The target is an N-acetyltransferase from Flavobacteriaceae.

Target sequence: MSLEIKKNDFLRQFETKIEDCLIKLEYSEQAKNIFLTRFEIHKSLPAEKYQDLFIKLVLDQLAEEEHKVVPTCPKVAAFFKKHRAEYKHLLPAGITL

Starting minibinder: SGNMKVGSVDISDLTKEAVKEEMRKIIKNNLGLDPDQFEVSLPENVLEPRAVSVEFEDKDGKNKIIFLVELIPDGLIRISYAHYN

Folding the sequences together gives this model.
Amino acid sequence: MSLEIKKNDFLRQFETKIEDCLIKLEYSEQAKNIFLTRFEIHKSLPAEKYQDLFIKLVLDQLAEEEHKVVPTCPKVAAFFKKHRAEYKHLLPAGITL
Amino acid sequence: SGNMKVGSVDISDLTKEAVKEEMRKIIKNNLGLDPDQFEVSLPENVLEPRAVSVEFEDKDGKNKIIFLVELIPDGLIRISYAHYN
Repeated sequence: MSLEIKKNDFLRQFETKIEDCLIKLEYSEQAKNIFLTRFEIHKSLPAEKYQDLFIKLVLDQLAEEEHKVVPTCPKVAAFFKKHRAEYKHLLPAGITL
Repeated sequence: SGNMKVGSVDISDLTKEAVKEEMRKIIKNNLGLDPDQFEVSLPENVLEPRAVSVEFEDKDGKNKIIFLVELIPDGLIRISYAHYN
């Protein structure tokens, strides 16, 4: 399944809509770091189906753009812990998991 | 191996002093660390660009904490944190 991820710079969030139901991940850019701060998913959507897929697609997009990522959102941090081998390179230098 | 502890706290007092006090509370209560082992400071213009990130280590360099201090809608400050060791 593929989702179209929009980076909404006005609201400072990555977002997608599934049948008019919003999924979003708020961010803040500070120098070379992108902080991923707050995840929200519309209550009508099954989070077990979409949450990790959405986070994965956002992180894959950020990896292509060579940003470093600081997860301050617990759901994103949990994703990093679960998929450490694939995504640890996105964390700022000197950080180990 | 490292442990990653993350989260955020919203406060309504927009002063630099309130932000520093809340950062110390996060260190103690949310992270279980001694706030006196960190030299917590903020730039003079902490909220002028709507957000700033700052990073601190304890005296031994064993714990690093990254904070993001943001002005968010409704006139609140959100203090987001990530702890690595």

All structures and binding outcomes here come from computer predictions, not from measurements.

Problem. How does the mutant V6Y+R50P+N85G compare with the starting design?

Solution. It is a far poorer predicted binder. Val6, on the binder's first strand, rests against target Pro71, Thr72, Pro74 and Ala77; tyrosine keeps only Pro74 and Ala77, perhaps because its ring fits badly. Pro50 packs against target Arg12, replacing a close approach of positive charges, and Gly85 gives up a faint contact with target Thr96. Binder Ala51 gains a backbone hydrogen bond to target Gln30, but the starting design remains the current lead.

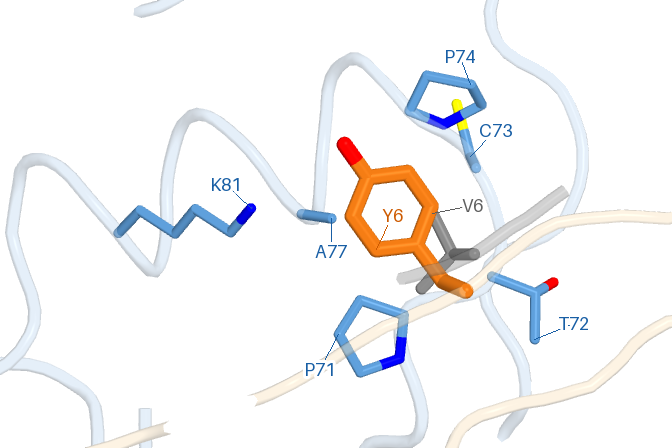
V6Y near target Pro71, Thr72, Pro74 and Ala77, with the old side chain gray, the new one orange and target residues blue. In every panel, a dashed line is a polar contact in that particular model; the text goes by what most predictions agree on, which may be fewer bonds.

Problem. What does L68Q+Y81L do to the current lead?

Solution. Predicted binding is much poorer, and the mutant cannot be placed with confidence. Leu68, on the binder's third strand, lies against target Ser28, Gln30 and Phe35, while binder Tyr81 only grazes target Thr72. A polar glutamine may cover the Phe35 ring less well than leucine.

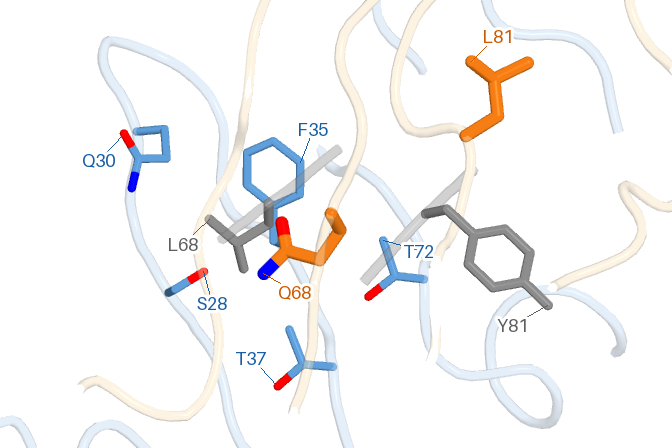
L68Q+Y81L with target Ser28, Gln30, Phe35 and Thr72.

Problem. How does G2A+K64G+N85H fare?

Solution. The mutant is about as good a predicted binder as the current lead, which stays. All these positions are peripheral. Ala2 brushes target Lys81 as well as Leu97, Gly64 loses light contacts with target Ala93 and Ile95, and His85 skims target Thr96 as asparagine did. Binder Met4 also stops packing against target Ala77.

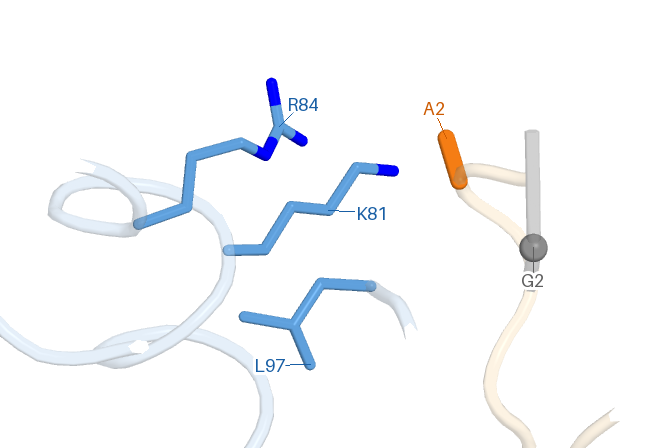
G2A near target Lys81, Arg84 and Leu97, with the old binder laid onto the new pose.

Problem. What follows from G7S+I66M+R78E?

Solution. A far poorer predicted binder results, with no reliable pose. In the current lead, Gly7 forms a backbone-to-backbone hydrogen bond with target Thr72, Ile66 packs against target Phe35, and Arg78 sits near target Arg38. Glutamate looks like a better partner for that positive charge, but any benefit may be outweighed by a disturbed backbone contact or altered packing.

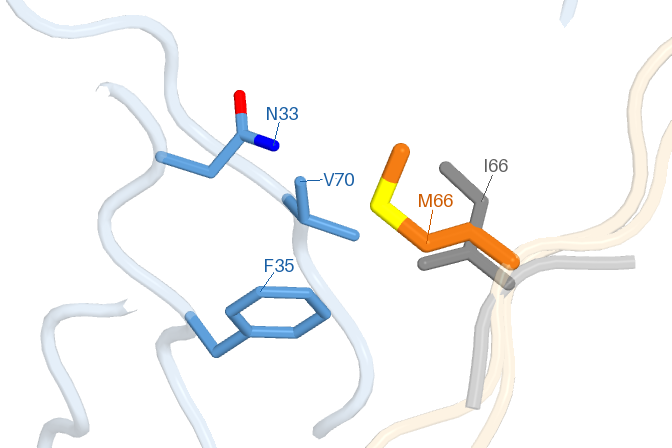
I66M with target Asn33, Phe35 and Val70.

Problem. Where does A51K+E70Q+Y84M stand?

Solution. This mutant is a poorer predicted binder. Ala51, on the binder's second strand, only grazes the target, whereas Lys51 hydrogen-bonds to target Ser28 and the backbone of Glu29. Gln70 stays marginal, and Met84 keeps the tyrosine's contact with target Ile95. However, binder Leu68 no longer packs against Ser28, so the new bonds may come at the cost of fit nearby.

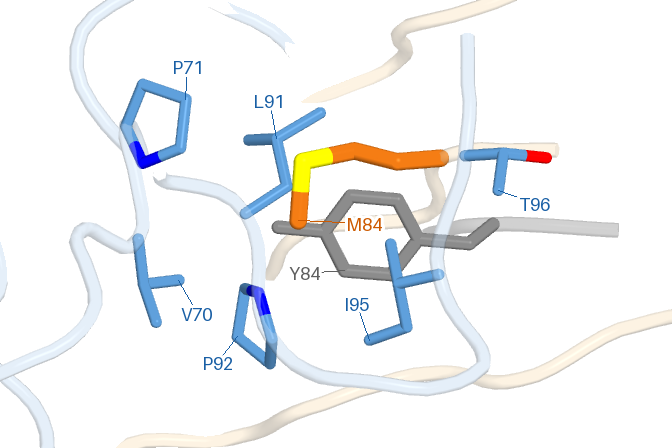
Y84M with target Val70, Pro71, Leu91 and Ile95.

Problem. What is the effect of V6Y+S53Q+Y84V?

Solution. The prediction is for a much poorer binder, whose position is uncertain. The mutant enlarges Val6 beside target Pro71 and Thr72, lengthens Ser53 against target Gln30 and Phe35, and shortens Tyr84 at target Ile95. Crowding and lost packing are both plausible causes.

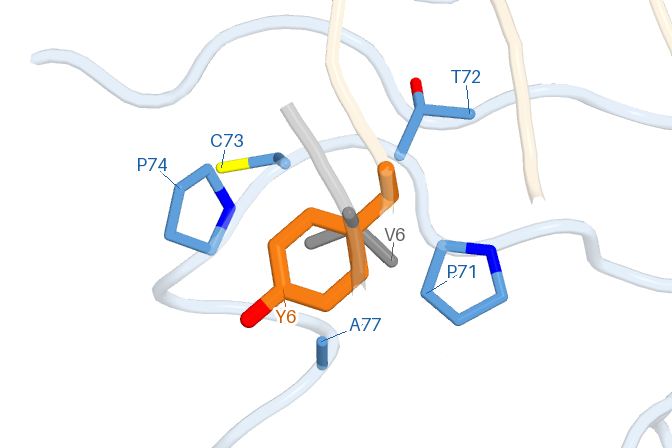
V6Y with target Pro71, Thr72, Pro74 and Ala77.

Problem. How does V40I+N45D compare with the current lead?

Solution. It is a better predicted binder and becomes the current lead. Both positions lie in binder loops and have no lasting contact with the target, before or after. Elsewhere, binder Ala51 and Ser53 gain backbone hydrogen bonds to target Gln30. The effect appears indirect, and the contacts do not show how it arises.

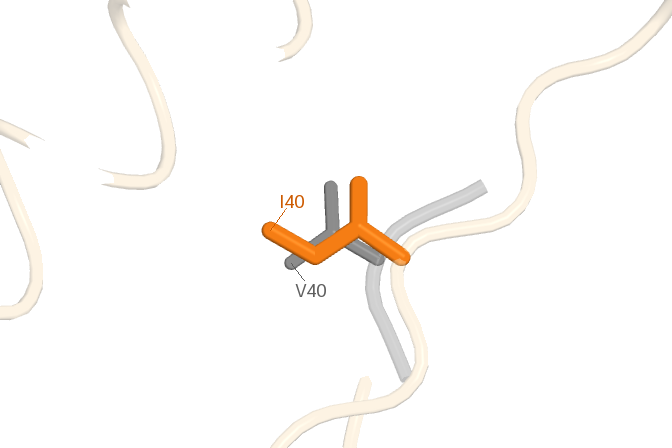
V40I, with no target residue close enough to be drawn.

Problem. What happens with A51H+S53E+A82N?

Solution. The mutant is a far poorer predicted binder and finds no dependable pose. In the current lead, Ala51 and Ser53 hold their backbones against target Gln30, and Ala82 lightly touches target Val70, Pro71 and Thr72. Larger polar side chains may prevent so close an approach.

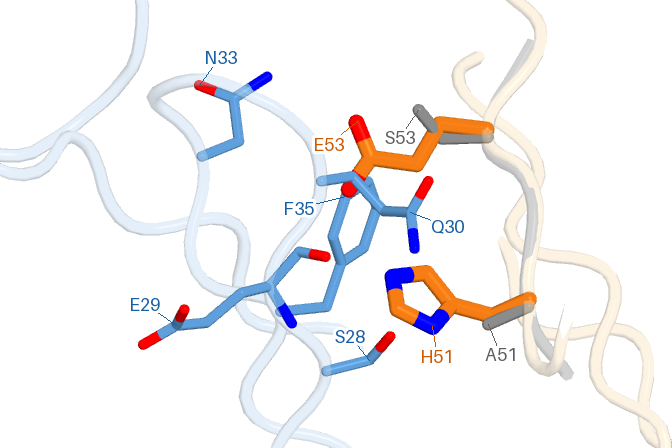
A51H+S53E near target Ser28, Gln30 and Phe35, with the mutant laid onto the earlier design's pose.

Problem. How does V6L+L68V+R78F perform?

Solution. It makes a much poorer predicted binder, with no trustworthy placement. Leucine adds bulk beside target Pro71 and Thr72, valine shortens the reach toward target Phe35, and phenylalanine removes the binder's charge near target Arg38. All the new side chains are hydrophobic, which suggests that shape matters as well as hydrophobicity.

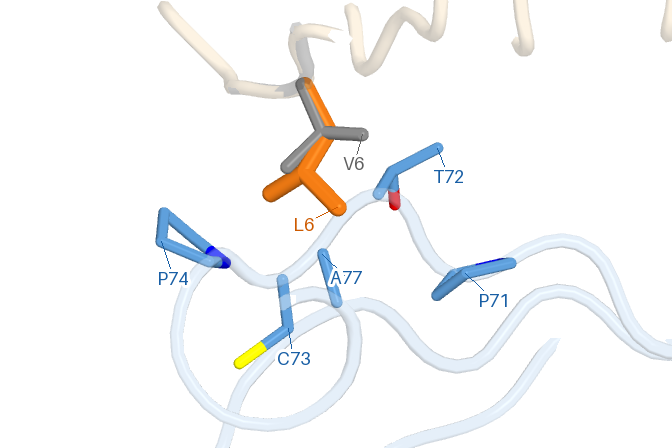
V6L near target Pro71, Thr72, Pro74 and Ala77, with the mutant laid onto the earlier design's pose.

Problem. What does M4W+V6F+S53Y bring?

Solution. Predicted binding is far poorer, and the pose is unresolved. Aromatic rings replace binder Met4 against target Ala77 and Leu97, Val6 against target Pro71 and Pro74, and Ser53 against target Gln30 and Phe35. These already occupied sites may have no room for them.

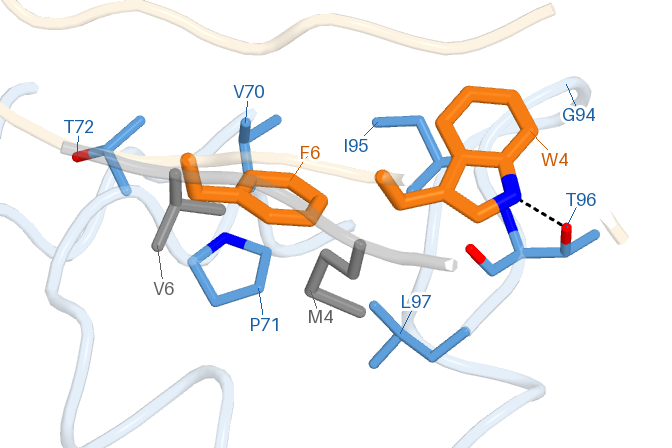
M4W+V6F with target Pro71, Thr72, Ile95 and Leu97.

Problem. How does V6F+S80T fare?

Solution. This is a much poorer predicted binder, lacking a credible pose. Val6 and Ser80, on the binder's first and fourth strands, both pack against target Thr72. Enlarging them could disturb the neighboring backbone hydrogen bond from binder Gly7, though their separate effects are unknown.

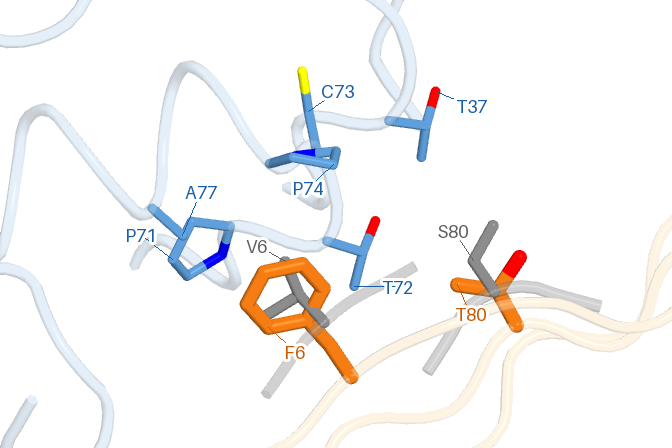
V6F+S80T with target Thr37, Pro71, Thr72 and Pro74.

Problem. Where does V6L+L68E+Y84F stand against the current lead?

Solution. The mutant is a far poorer predicted binder, and its placement is doubtful. Position 6 grows beside target Pro71, and glutamate replaces the leucine covering target Phe35, where burying a charge would probably be costly. Y84F, beside target Ile95, removes only a hydroxyl group.

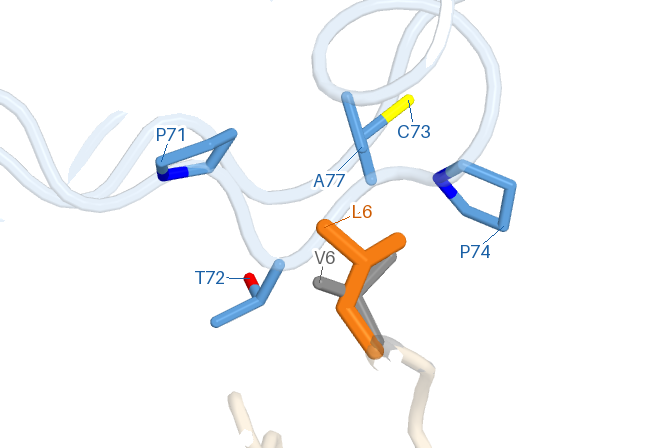
V6L near target Pro71, Thr72, Pro74 and Ala77, with the mutant laid onto the earlier design's pose.

Problem. What comes of L68N+S80K?

Solution. It gives a much poorer predicted binder with no convincing pose. Asparagine replaces the leucine's hydrophobic contact with target Phe35, and a long, charged lysine replaces the small serine against target Thr72. Either could spoil the fit.

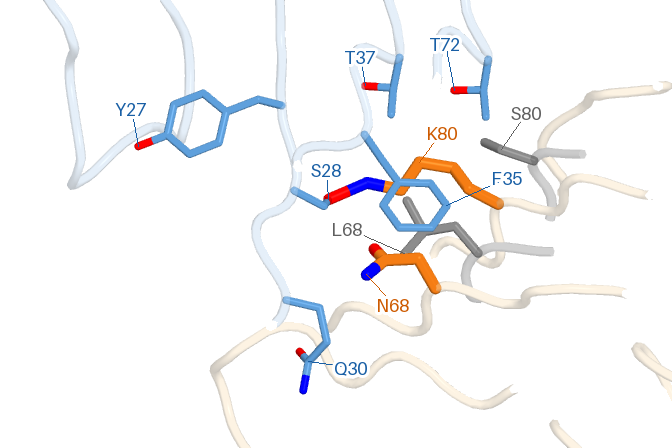
L68N+S80K with target Ser28, Gln30, Phe35 and Thr72.

Problem. What is the effect of D10E+S12T+Y84F?

Solution. The result is a better predicted binder, which takes over as the current lead. Binder positions 10 and 12 have no persistent target contact in either form. Phe84 packs against target Ile95 as tyrosine did, so the hydroxyl seems dispensable. Binder Arg78 gains a salt bridge with target Glu26, which may help, but no single substitution can be credited.

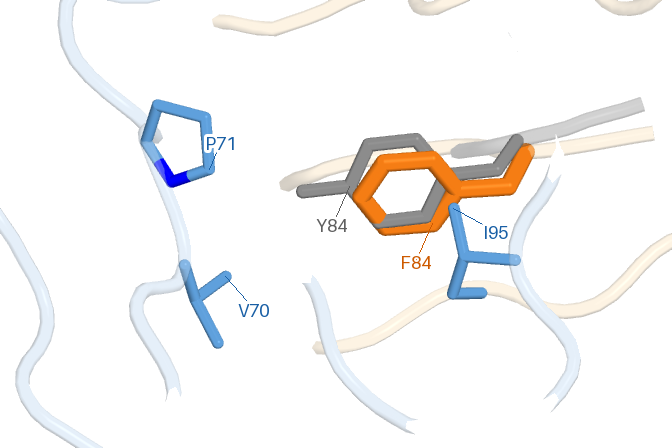
Y84F with target Val70, Pro71 and Ile95.

Problem. How does V6A+E57T+E70Q compare?

Solution. This mutant is a better predicted binder and is carried forward as the current lead. Ala6 keeps only target Thr72 among the valine's contacts, but binder Met4 gains packing against target Phe80 and Leu91, and binder Arg78 against target Arg38. Thr57 makes no regular target contact, and Gln70 grazes target Ser28 and Thr37 as glutamate did. A smaller residue 6 may let Met4 settle in, although V6A is not tested alone.

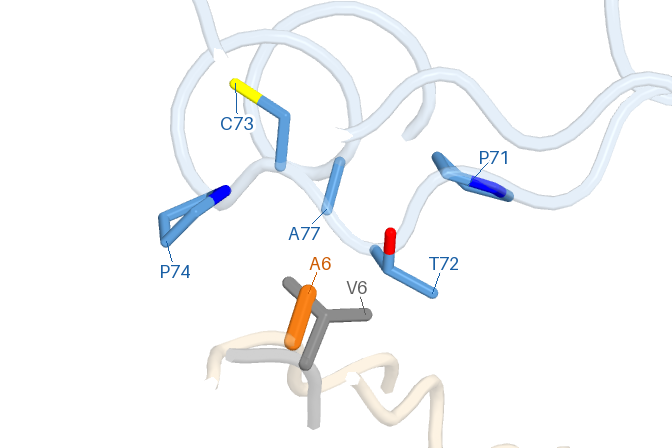
V6A with target Pro71, Thr72, Pro74 and Ala77.

Problem. What does S53N+R78Q do?

Solution. It yields a far poorer predicted binder. Asn53 keeps the serine's packing against target Gln30 and Phe35 and adds a hydrogen bond to Gln30. Gln78, however, loses contact with target Arg38, and binder Arg50 leaves target Arg12. The lost packing may outweigh both the new bond and the relief from like charges.

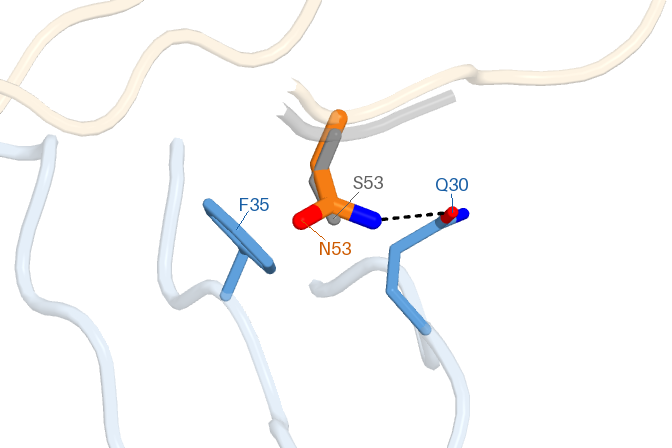
S53N with target Gln30 and Phe35.

Problem. How does R50D+S80W+A82Y perform?

Solution. Predicted binding is much poorer, with no well-defined pose. Aspartate offers an opposite charge to target Arg12 but is much shorter than the arginine that packs there. Large rings replace binder Ser80 and Ala82, both against target Thr72, and probably crowd it.

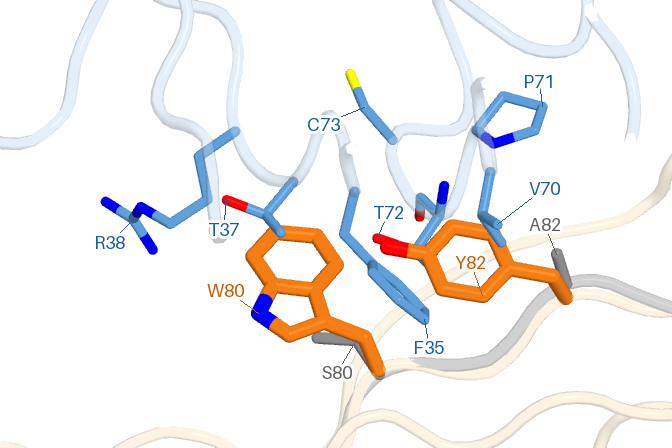
S80W+A82Y near target Thr37, Val70, Pro71 and Thr72, with the mutant laid onto the earlier design's pose.

The best design carries V6A+D10E+S12T+V40I+N45D+E57T+E70Q+Y84F. It is a far better predicted binder than the starting design, and its interface is modelled with confidence.

Final minibinder: SGNMKAGSVEITDLTKEAVKEEMRKIIKNNLGLDPDQFEISLPEDVLEPRAVSVEFTDKDGKNKIIFLVQLIPDGLIRISYAHFN

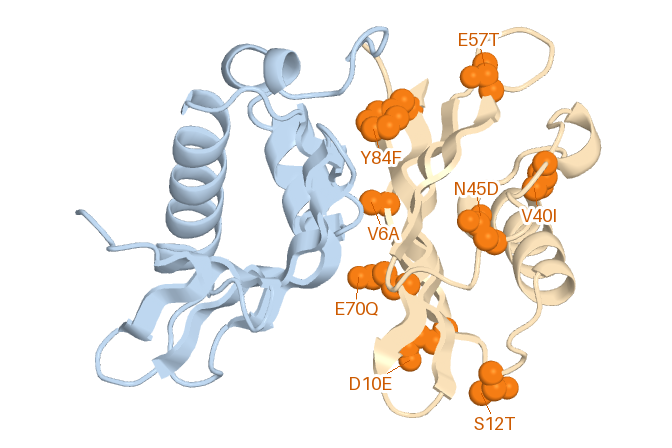
The whole final complex, with the target pale blue, the binder pale orange and side chains that differ from the start as orange spheres.

Against this target, the predictions favor small binder residues around target Thr72: Ala6, Ser80 and Ala82, with Gly7 supplying a backbone hydrogen bond. They favor hydrophobic side chains nearby. Binder Met4 packs among target Pro71, Ala77, Phe80, Lys81, Leu91 and Leu97, and Phe84 meets target Leu91 and Ile95. Target Phe35 is covered by binder Ile66 and Leu68, together with the small Ser53. Binder Arg50 and Arg78 pack against target Arg12 and Arg38 despite their like charges, and no mutant replacing either comes out ahead.

The predictions argue against anything larger than valine at binder position 6, larger side chains at 51, 53, 80 and 82, and polar or shorter replacements for Leu68. Since every mutant combines substitutions, these preferences are inferred from patterns across mutants.